Changing a nanobody residue by residue against an ArnR1-like winged helix-turn-helix domain

A binding site that mixes charges of both signs with small polar side chains and a few greasy ones sets an awkward problem. A binder has to answer each charge with its opposite, keep like charges apart, and still bury enough nonpolar surface to hold on. The target here is an ArnR1-like winged helix-turn-helix domain-containing protein from Candidatus Bathyarchaeota archaeon, and the binder is a nanobody, a single antibody domain that reaches its target mostly through three loops, CDR1, CDR2 and CDR3. Every structure and every outcome below is a model's prediction; none has been measured.

Target sequence: MRCFEENAGRVKTLRKHKRCCLKIMADILSVLTTRKNVRKTHIMYGANLSYTLLNRYLDEALNANLIRQNHDGYYKITSKGISFLNTYDSYIKKKEQVKEKIMEMNNKKSELQHLLSPQDI
Starting nanobody sequence: EVQLQASGGGLVQAGGSLRLSCAASRSLSDFIGMGWYRQAPGKQRELVASITISGRTRYPDSVKGRFAISRDNAENTVYLQMNSLKPEDTAVYYCNTLDYGFEEFWGQGTQVTVSS

Folding the sequences together gives this model.
């Protein structure tokens, strides 16, 4: 899956909020679980996307068969799309668990460094 | 067939809190999504909270940080905790579910009135 960034190329001197492309896809798919008849504008507002970014992510979702579009123009999530959404939520839970373990490890490393350094008194 | 019973509405002063409940007649695992909508007089019905079977929640900016959706799978009940209520939150609130066949099921409305 290709990630599309509106603000690519900005230097890190300014704080910027970027959503991971997996998160953006999950946001889109979440909108499709909320109601029966979903149009592009509903997804745009529900996933907080610009029209240009929305179109690029919808194309990727269609090509990957995460969504389909009926002849009446409504978007539907597929069974593969539901699997993607559920797998993303599992991935986020695992990622947060790993972050907690890394934090624990770093705290122990800092304690060891403090115990070795007589100058930190 | 699915029946949804919404309750917990009422009159509350601005800054107050209410908790809405929506009891489903079937297991919540039968649905790909569950949510709360509201409709003020003369306005379109709008989503205020949704939750997926995996527990992923979503909120529009107008209520984010003030409203929280949750569920109790053992009681087949979906909740909406509404904090820091504003007069603009005055509406009829509806719960809904969407099943794997894309059938929508809607609860009866419950009136929420926020006075200043």
């Amino acid at each position: 899956m290709r990630c599309f960034e509106e603000n690519a190329g900005r230097v890190k001197t300014l704080r910027k909020h970027k959503r991971c492309c997996l998160k953006i896809m999950a946001d889109i798919l979440s909108v499709l679980t909320t109601r029966k008849n979903v149009r592009k504008t509903h997804i745009m507002y529900g996933a907080n996307l610009s029209y240009t970014l929305l179109n690029r992510y919808l194309d990727e979702a269609l090509n990957a068969n995460l969504i389909r579009q009926n002849h009446d123009g409504y978007y539907k999530i597929t069974s593969k799309g539901i699997s993607f959404l559920n797998t993303y939520d599992s991935y986020i839970k695992k990622k947060e668990q790993v972050k907690e373990k890394i934090m624990e490890m770093n705290n122990k490393k800092s304690e060891l460094q403090h115990l070795l350094s007589p100058q930190d008194i | 067939e699915v029946q949804l019973q919404a309750s917990g509405g009422g009159l509350v002063q601005a800054g107050g809190s209410l908790r809405l409940s929506c009891a489903a007649s079937r297991s919540l695992s039968d649905f790909i999504g569950m949510g709360w909508y509201r409709q003020a007089p003369g306005k379109q019905r709008e989503l205020v909270a949704s939750i997926t079977i995996s527990g992923r929640t979503r909120y529009p900016d107008s209520v984010k940080g003030r409203f929280a959706i949750s569920r109790d799978n053992a009681e087949n009940t979906v909740y909406l905790q509404m904090n820091s209520l504003k007069p603009e939150d005055t509406a009829v609130y509806y719960c809904n579910t969407l099943d794997y066949g894309f059938e929508e099921f809607w609860g009866q409305g419950t009136q929420v009135t926020v006075s200043s």

Residues are numbered sequentially along each chain, so the nanobody numbers do not follow a standard antibody scheme. On the target, the site gathers Lys23, Asp27, Ser30 and Val31 on helices, the stretch from Thr33 to Lys36, and Lys76 on a strand, with Tyr88 and Asp89 close by. In the starting design, CDR2 lies over the helices with Asp27 and Asp89, while CDR3 runs along Lys36 and Lys76.

The first mutation is I53N, in CDR2. The binder's Ile53 makes only a glancing contact with the target's Asn86. Applied to this binder, I53N yields a predicted binder equivalent to the best design so far, so the starting design stays in place. Asn53 has no lasting contact of its own, while nearby the binder's Gly33 gains a backbone hydrogen bond with the target's Thr33. Ile53 probably had little contact to lose.

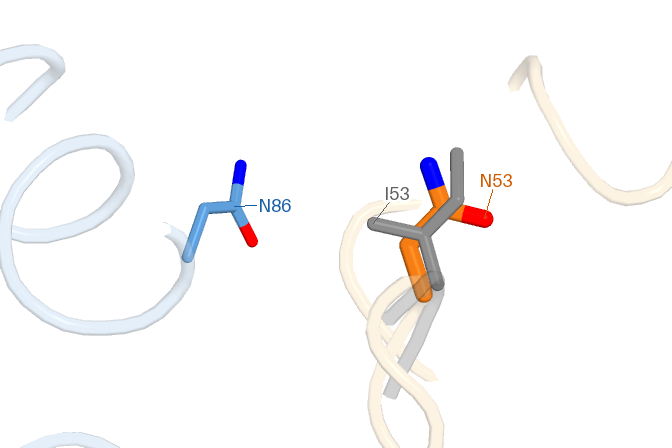
Close-up of I53N, with the old side chain in gray, the new one in orange and the target's Asn86 in blue. These views use one predicted model apiece and draw its polar contacts as dashes; a bond that most other predictions lack is treated as absent in the text.

The next design carries E104Y, in CDR3. Glu104 rests against the target's Lys36 and hydrogen-bonds to that residue's backbone. Carrying E104Y, the binder is predicted to be severely impaired in binding, and the mutation is dropped. The model finds no placement for Tyr104 that it trusts, so there are no new contacts to read. A likely reason is charge: Glu is negative and suits a lysine, whereas Tyr is neutral and much bulkier.

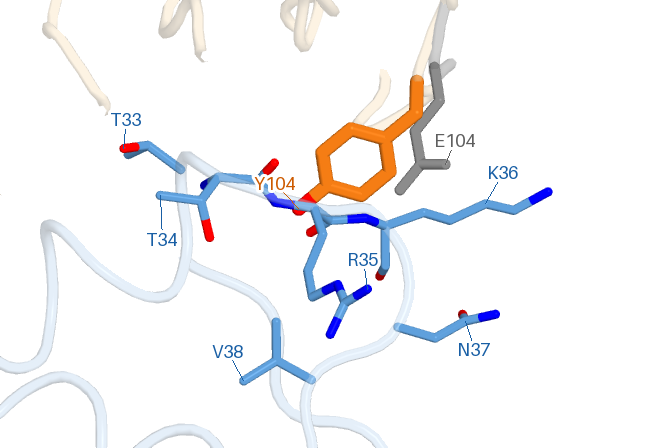
Close-up of E104Y laid onto the earlier design's pose, with the target's Thr33 to Val38.

G33A adds a single methyl group in CDR1, where Gly33 lightly touches the target's Thr33. For G33A, predicted binding deteriorates badly versus the best design so far, which remains the starting one. The pose of Ala33 is not reliable. Since only a methyl is added, the inference is that this spot has little room to spare.

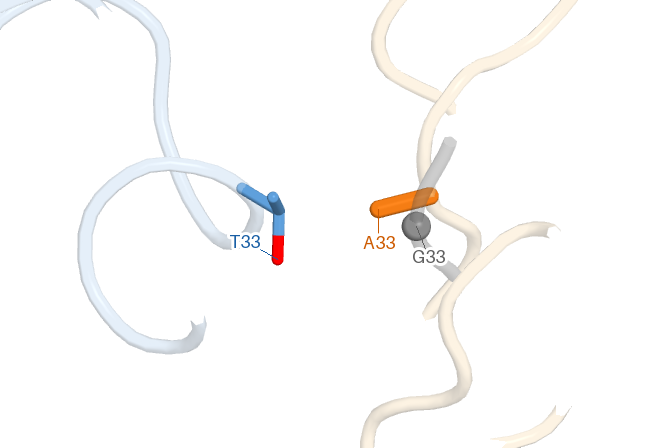
Close-up of G33A beside the target's Thr33.

Two mutations now come together, I32M in CDR1 and R56E in CDR2. Ile32 packs against the target's Thr33. Arg56 does more: it forms salt bridges with Asp27 and Asp89, hydrogen-bonds to Ser30 and lies against Ala26, though the like-charged Lys23 is near. With I32M and R56E, the binder appears to bind the target far less tightly in the model, and neither is kept. Neither new residue is placed with confidence. Glu56 would set a negative charge near two aspartates, a plausible cause, but the pair cannot be separated.

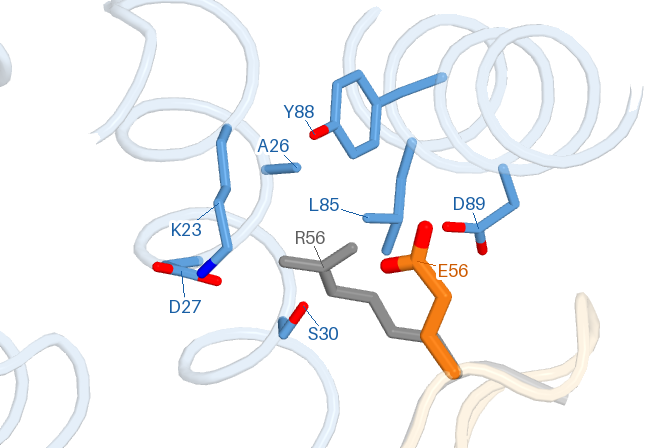
Close-up of R56E laid onto the earlier design's pose, with the target's Lys23, Ala26, Asp27, Ser30, Leu85, Tyr88 and Asp89.

Another pair follows: R58I in CDR2 and F102D in CDR3. Arg58 packs on the target's Ser30 and hydrogen-bonds to the backbone of Gly46, and Phe102 packs on Lys76 and Ile77. Applied to this binder, R58I and F102D yield a far tighter predicted binder of the target, which becomes the best design so far. Ile58 packs on Ser30 and Val31, and Asp102 lies against Lys36 and Lys76. Ile next to Val31 and an acid between two lysines both look like good matches, though this design does not show how much each contributes.

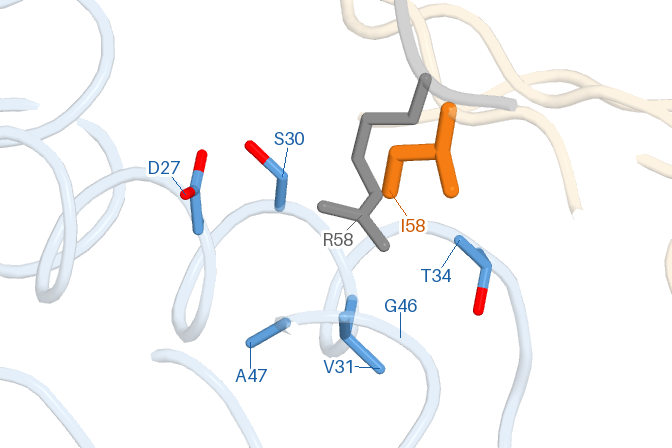
Close-up of R58I, with the target's Asp27, Ser30, Val31, Thr34, Gly46 and Ala47.

From that design, T52S in CDR2 is combined with D102Y in CDR3. Thr52 packs on the target's Ser30, and Asp102 sits against Lys36 and Lys76. Carrying T52S and D102Y, the binder is predicted to be severely impaired in binding, so Thr52 and Asp102 stay. The model is unsure where either new side chain goes. Replacing the acid removes a negative charge from beside two lysines, which may matter, but T52S could also share the blame.

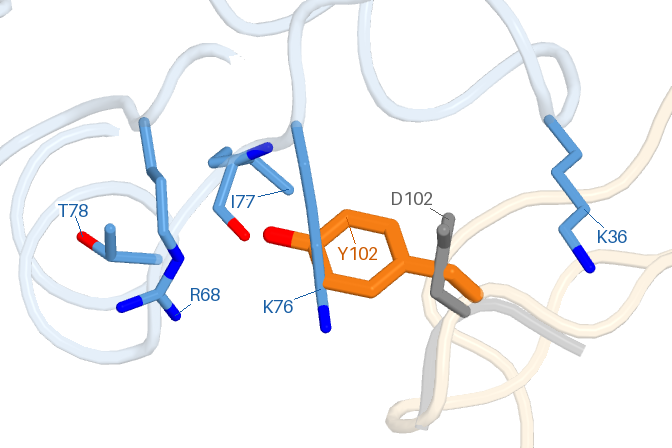
Close-up of D102Y laid onto the earlier design's pose, with the target's Lys36, Arg68, Lys76, Ile77 and Thr78.

I58R returns position 58 to the arginine of the starting design while leaving Asp102 in place. Ile58 packs on the target's Ser30 and Val31. For I58R, predicted binding deteriorates sharply versus the best design so far, and Ile58 is retained. Arg58 is not short of contacts: it forms a salt bridge with Asp27 and hydrogen-bonds to the backbone of Gly46. Yet it no longer packs on Val31, and the binder's Arg56 loses its packing on Ser30 and Tyr88. The likely lesson is that a nonpolar side chain suits this spot better than another positive charge. The comparison also shows that, beside Asp102, Ile58 accounts for a large part of the predicted strength.

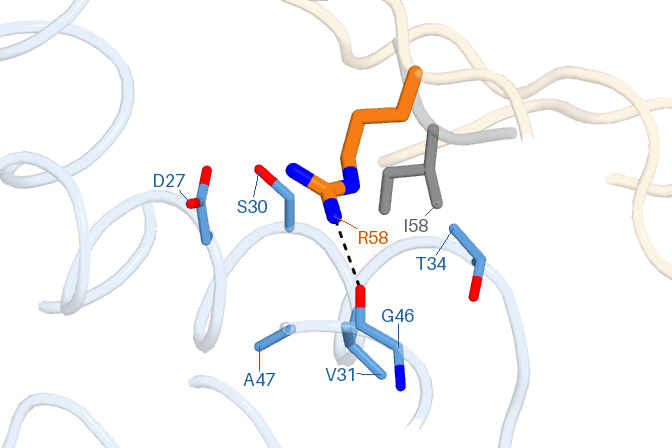
Close-up of I58R, with the target's Asp27, Ser30, Val31, Thr34, Gly46 and Ala47.

G33S revisits CDR1, where Gly33 still only brushes the target's Thr33. With G33S, the binder appears in the model to bind the target far less tightly, so the glycine stays. Ser33 has no trustworthy pose. Serine is small and polar, so size again seems the likelier problem, as with alanine.

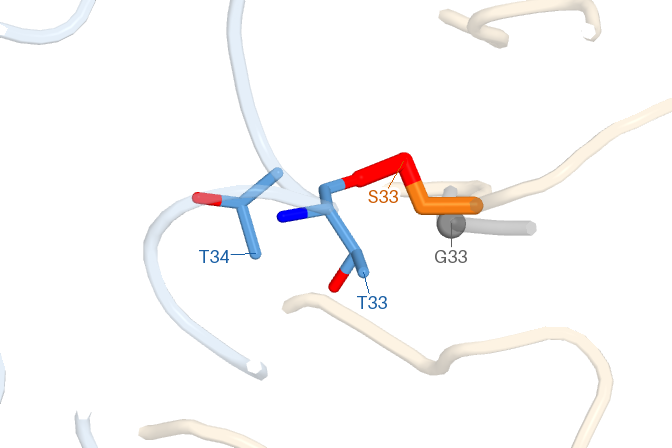
Close-up of G33S, with the target's Thr33 and Thr34.

I53N now returns on the improved background. Ile53 again has just a slight contact with the target's Asn86. Applied to this binder, I53N yields a tighter predicted binder, a plain gain, and is carried forward. Asn53 itself still holds no steady contact. Elsewhere, the binder's Gly33 gains a backbone hydrogen bond with Thr33, and Ile58 now also packs on Asp27, while Leu98 gives up its packing on Arg35. Much the same shift at Gly33 came with no gain the first time, so the contacts do not fully explain the difference.

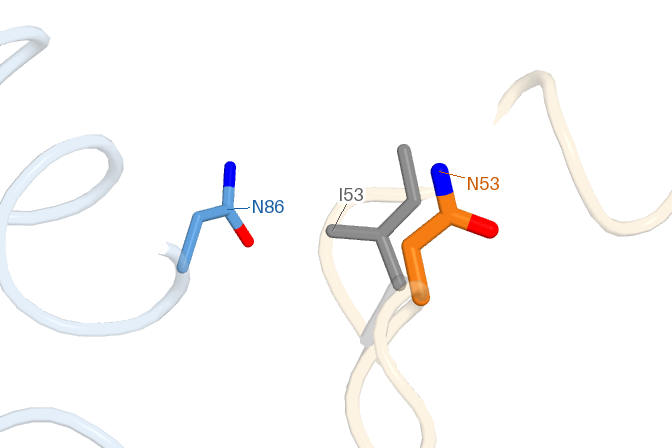
Close-up of I53N on the improved background, with the target's Asn86.

The next design pairs I58N in CDR2 with L98T in CDR3. Ile58 packs on the target's Asp27, Ser30 and Val31, and Leu98 on Thr33, Thr34 and Lys36. Carrying I58N and L98T, the binder is predicted to be severely impaired in binding, and the best design so far is unchanged. Neither replacement settles into a dependable pose. Both mutations trade a nonpolar side chain for a polar one, which probably costs buried greasy surface, but the loss cannot be assigned to either alone.

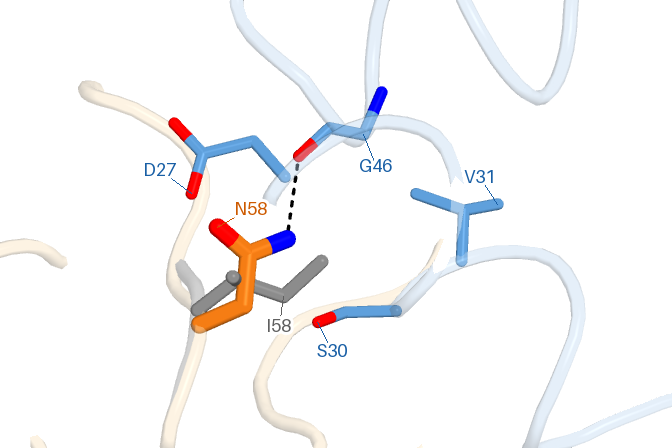
Close-up of I58N, with the target's Asp27, Ser30, Val31 and Gly46.

G35M in CDR1 is joined by E104D in CDR3. Gly35 grazes the target's Thr34, while Glu104 packs on Lys36 and hydrogen-bonds to its backbone. For G35M and E104D together, predicted binding deteriorates heavily versus the best design so far, and both are set aside. Met35 packs on Thr34. Asp104 keeps its packing on Lys36 but not the hydrogen bond, and the one between Gly33 and Thr33 is lost too. Aspartate has the same charge as glutamate but is shorter, so reach may count here; the bulk of Met35 is an equally open explanation.

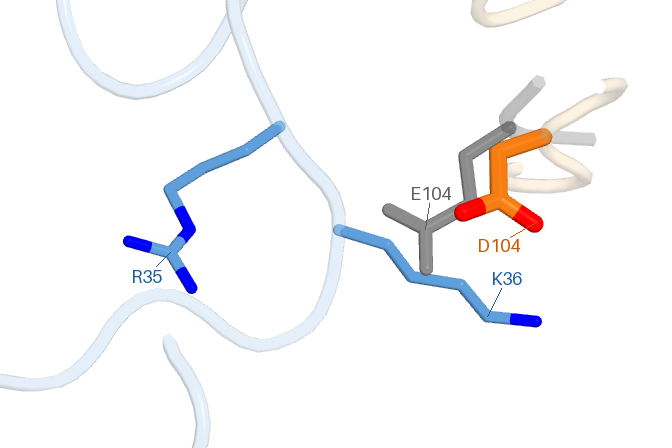
Close-up of E104D, with the target's Arg35 and Lys36.

G33S appears once more, this time with L98T. Gly33 now shares a backbone hydrogen bond with the target's Thr33, and Leu98 packs on Thr33, Thr34 and Lys36. With G33S and L98T, the binder appears in the model to bind far less tightly, and neither is adopted. Both new residues are poorly placed. G33S did similar harm by itself on the earlier background, so it may suffice here, leaving the part played by L98T unknown.

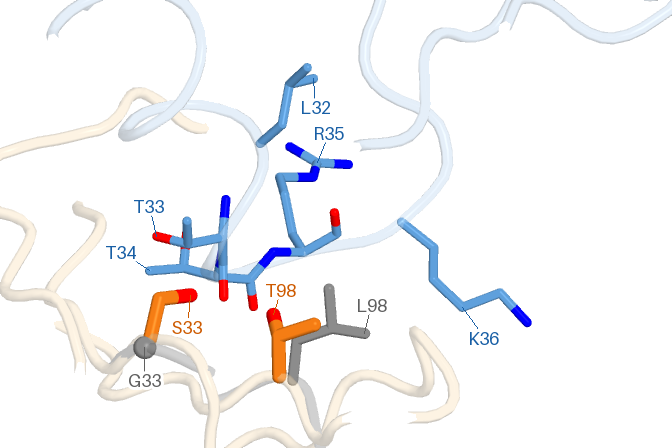
Close-up of L98T and G33S laid onto the earlier design's pose, with the target's Leu32 to Lys36.

M34L is a mild change in CDR1, one nonpolar side chain for another of similar size. Met34 makes slight contact with the target's Thr34. Applied to this binder, M34L yields a far looser predicted binder, so Met34 remains. Leu34 keeps no steady contact, and the backbone hydrogen bond between Gly33 and Thr33 disappears. Such a small swap gives no clear chemical reason for so large a drop.

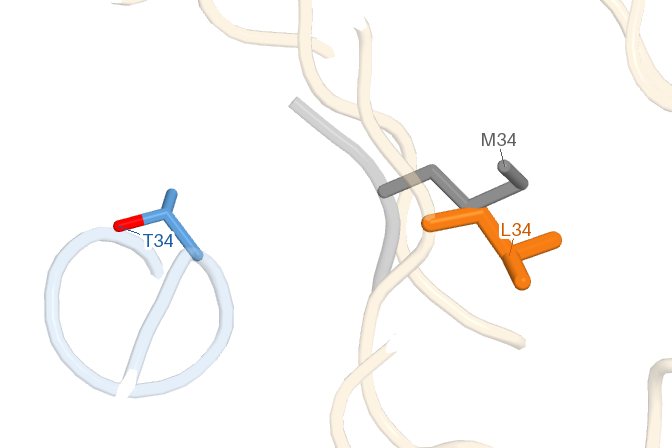
Close-up of M34L, with the target's Thr34.

R56K in CDR2 comes with L98P in CDR3. Arg56 forms a salt bridge with the target's Asp27, hydrogen-bonds to Ser30 and packs on Ala26 and Tyr88; Leu98 packs on Thr33, Thr34 and Lys36. Carrying R56K and L98P, the binder is predicted to be severely impaired in binding, and both original residues stay. The model cannot place either newcomer reliably. Lysine keeps the positive charge, so a loss of charge at position 56 is not the explanation; which mutation does the damage remains open.

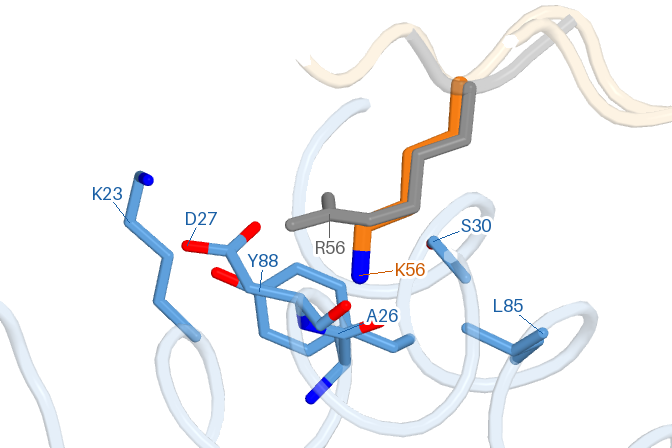
Close-up of R56K laid onto the earlier design's pose, with the target's Lys23, Ala26, Asp27, Ser30, Leu85 and Tyr88.

G33N and G35N put two larger polar side chains into CDR1. Gly33 holds its backbone hydrogen bond with the target's Thr33, and Gly35 lightly touches Thr34. For G33N and G35N, predicted binding deteriorates drastically versus the best design so far, which keeps both glycines. Neither asparagine has a credible pose. Added bulk is the probable fault, in line with alanine and serine at position 33, though the share of G35N is not known.

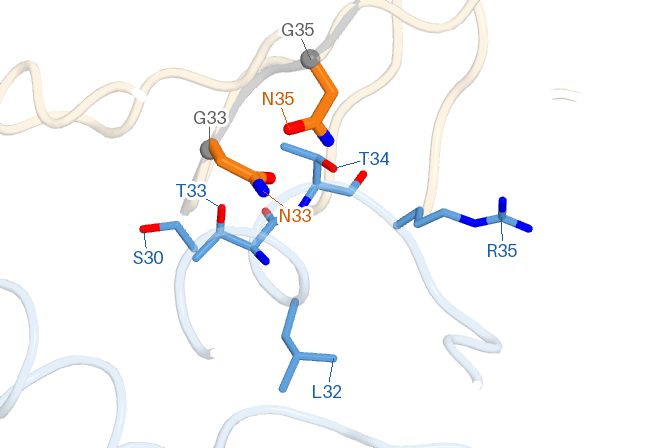
Close-up of G33N and G35N laid onto the earlier design's pose, with the target's Ser30 and Leu32 to Arg35.

R56T tests position 56 without a partner. Arg56 has the same contacts as before, with Asp27, Ser30, Ala26 and Tyr88. With R56T, the binder appears in the model to bind the target far less tightly, and Arg56 is kept. Thr56 has no firm placement. Threonine is short and uncharged, so it cannot replace the salt bridge to Asp27, which is the likely reason.

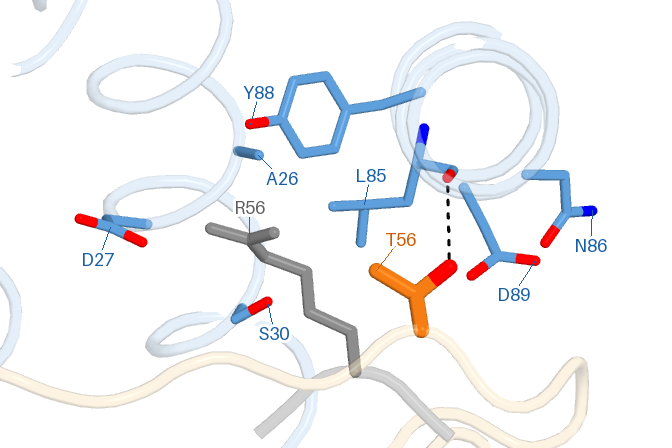
Close-up of R56T, with the target's Ala26, Asp27, Ser30, Leu85, Asn86, Tyr88 and Asp89.

The best design overall is therefore the starting nanobody with R58I, F102D and I53N, and it is predicted to bind far more tightly than the start.

Final nanobody sequence: EVQLQASGGGLVQAGGSLRLSCAASRSLSDFIGMGWYRQAPGKQRELVASITNSGRTIYPDSVKGRFAISRDNAENTVYLQMNSLKPEDTAVYYCNTLDYGDEEFWGQGTQVTVSS

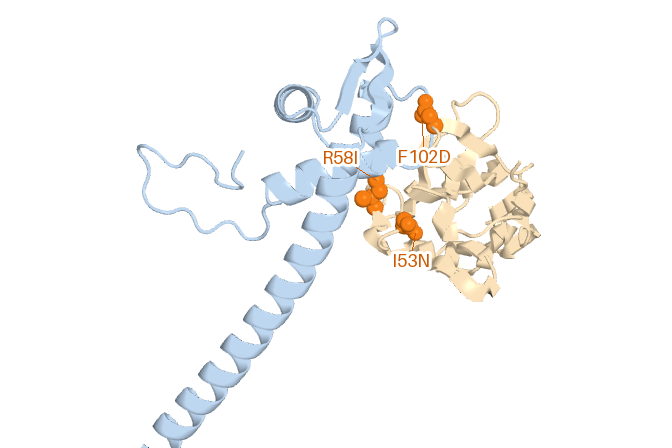
The whole final complex, with the target in pale blue, the binder in pale orange and the side chains that differ from the start as orange spheres.

What does this target want from a binder? In CDR2, the predictions favor an arginine at position 56, facing Asp27 and Ser30; threonine alone fails there, while glutamate and lysine were tried only alongside other mutations. Position 58 favors a nonpolar side chain such as isoleucine against Ser30 and Val31, and an arginine there is costly despite its salt bridge. Asparagine at 53 is neutral in one background and helpful in another, without a contact to explain it.

In CDR3, the lysines favor acids. Glu104 beside Lys36 should not become tyrosine, and shortening it to aspartate is doubtful. Asp102, which in the final model forms a salt bridge with Lys76, looks well matched, but its own effect was never isolated. Leu98 offers nonpolar packing on Thr33, Thr34 and Lys36, and each design that replaces it is predicted to be far weaker, always with a second mutation present.

In CDR1, glycine at 33 is the clearest preference, since even alanine or serine alone is predicted to be harmful. Keeping Gly35 is prudent though less certain, and Met34 is best left alone for reasons the contacts do not show. Overall, the predictions favor acids by the lysines, Arg56 by Asp27, a greasy residue by Val31, and no added bulk at Gly33.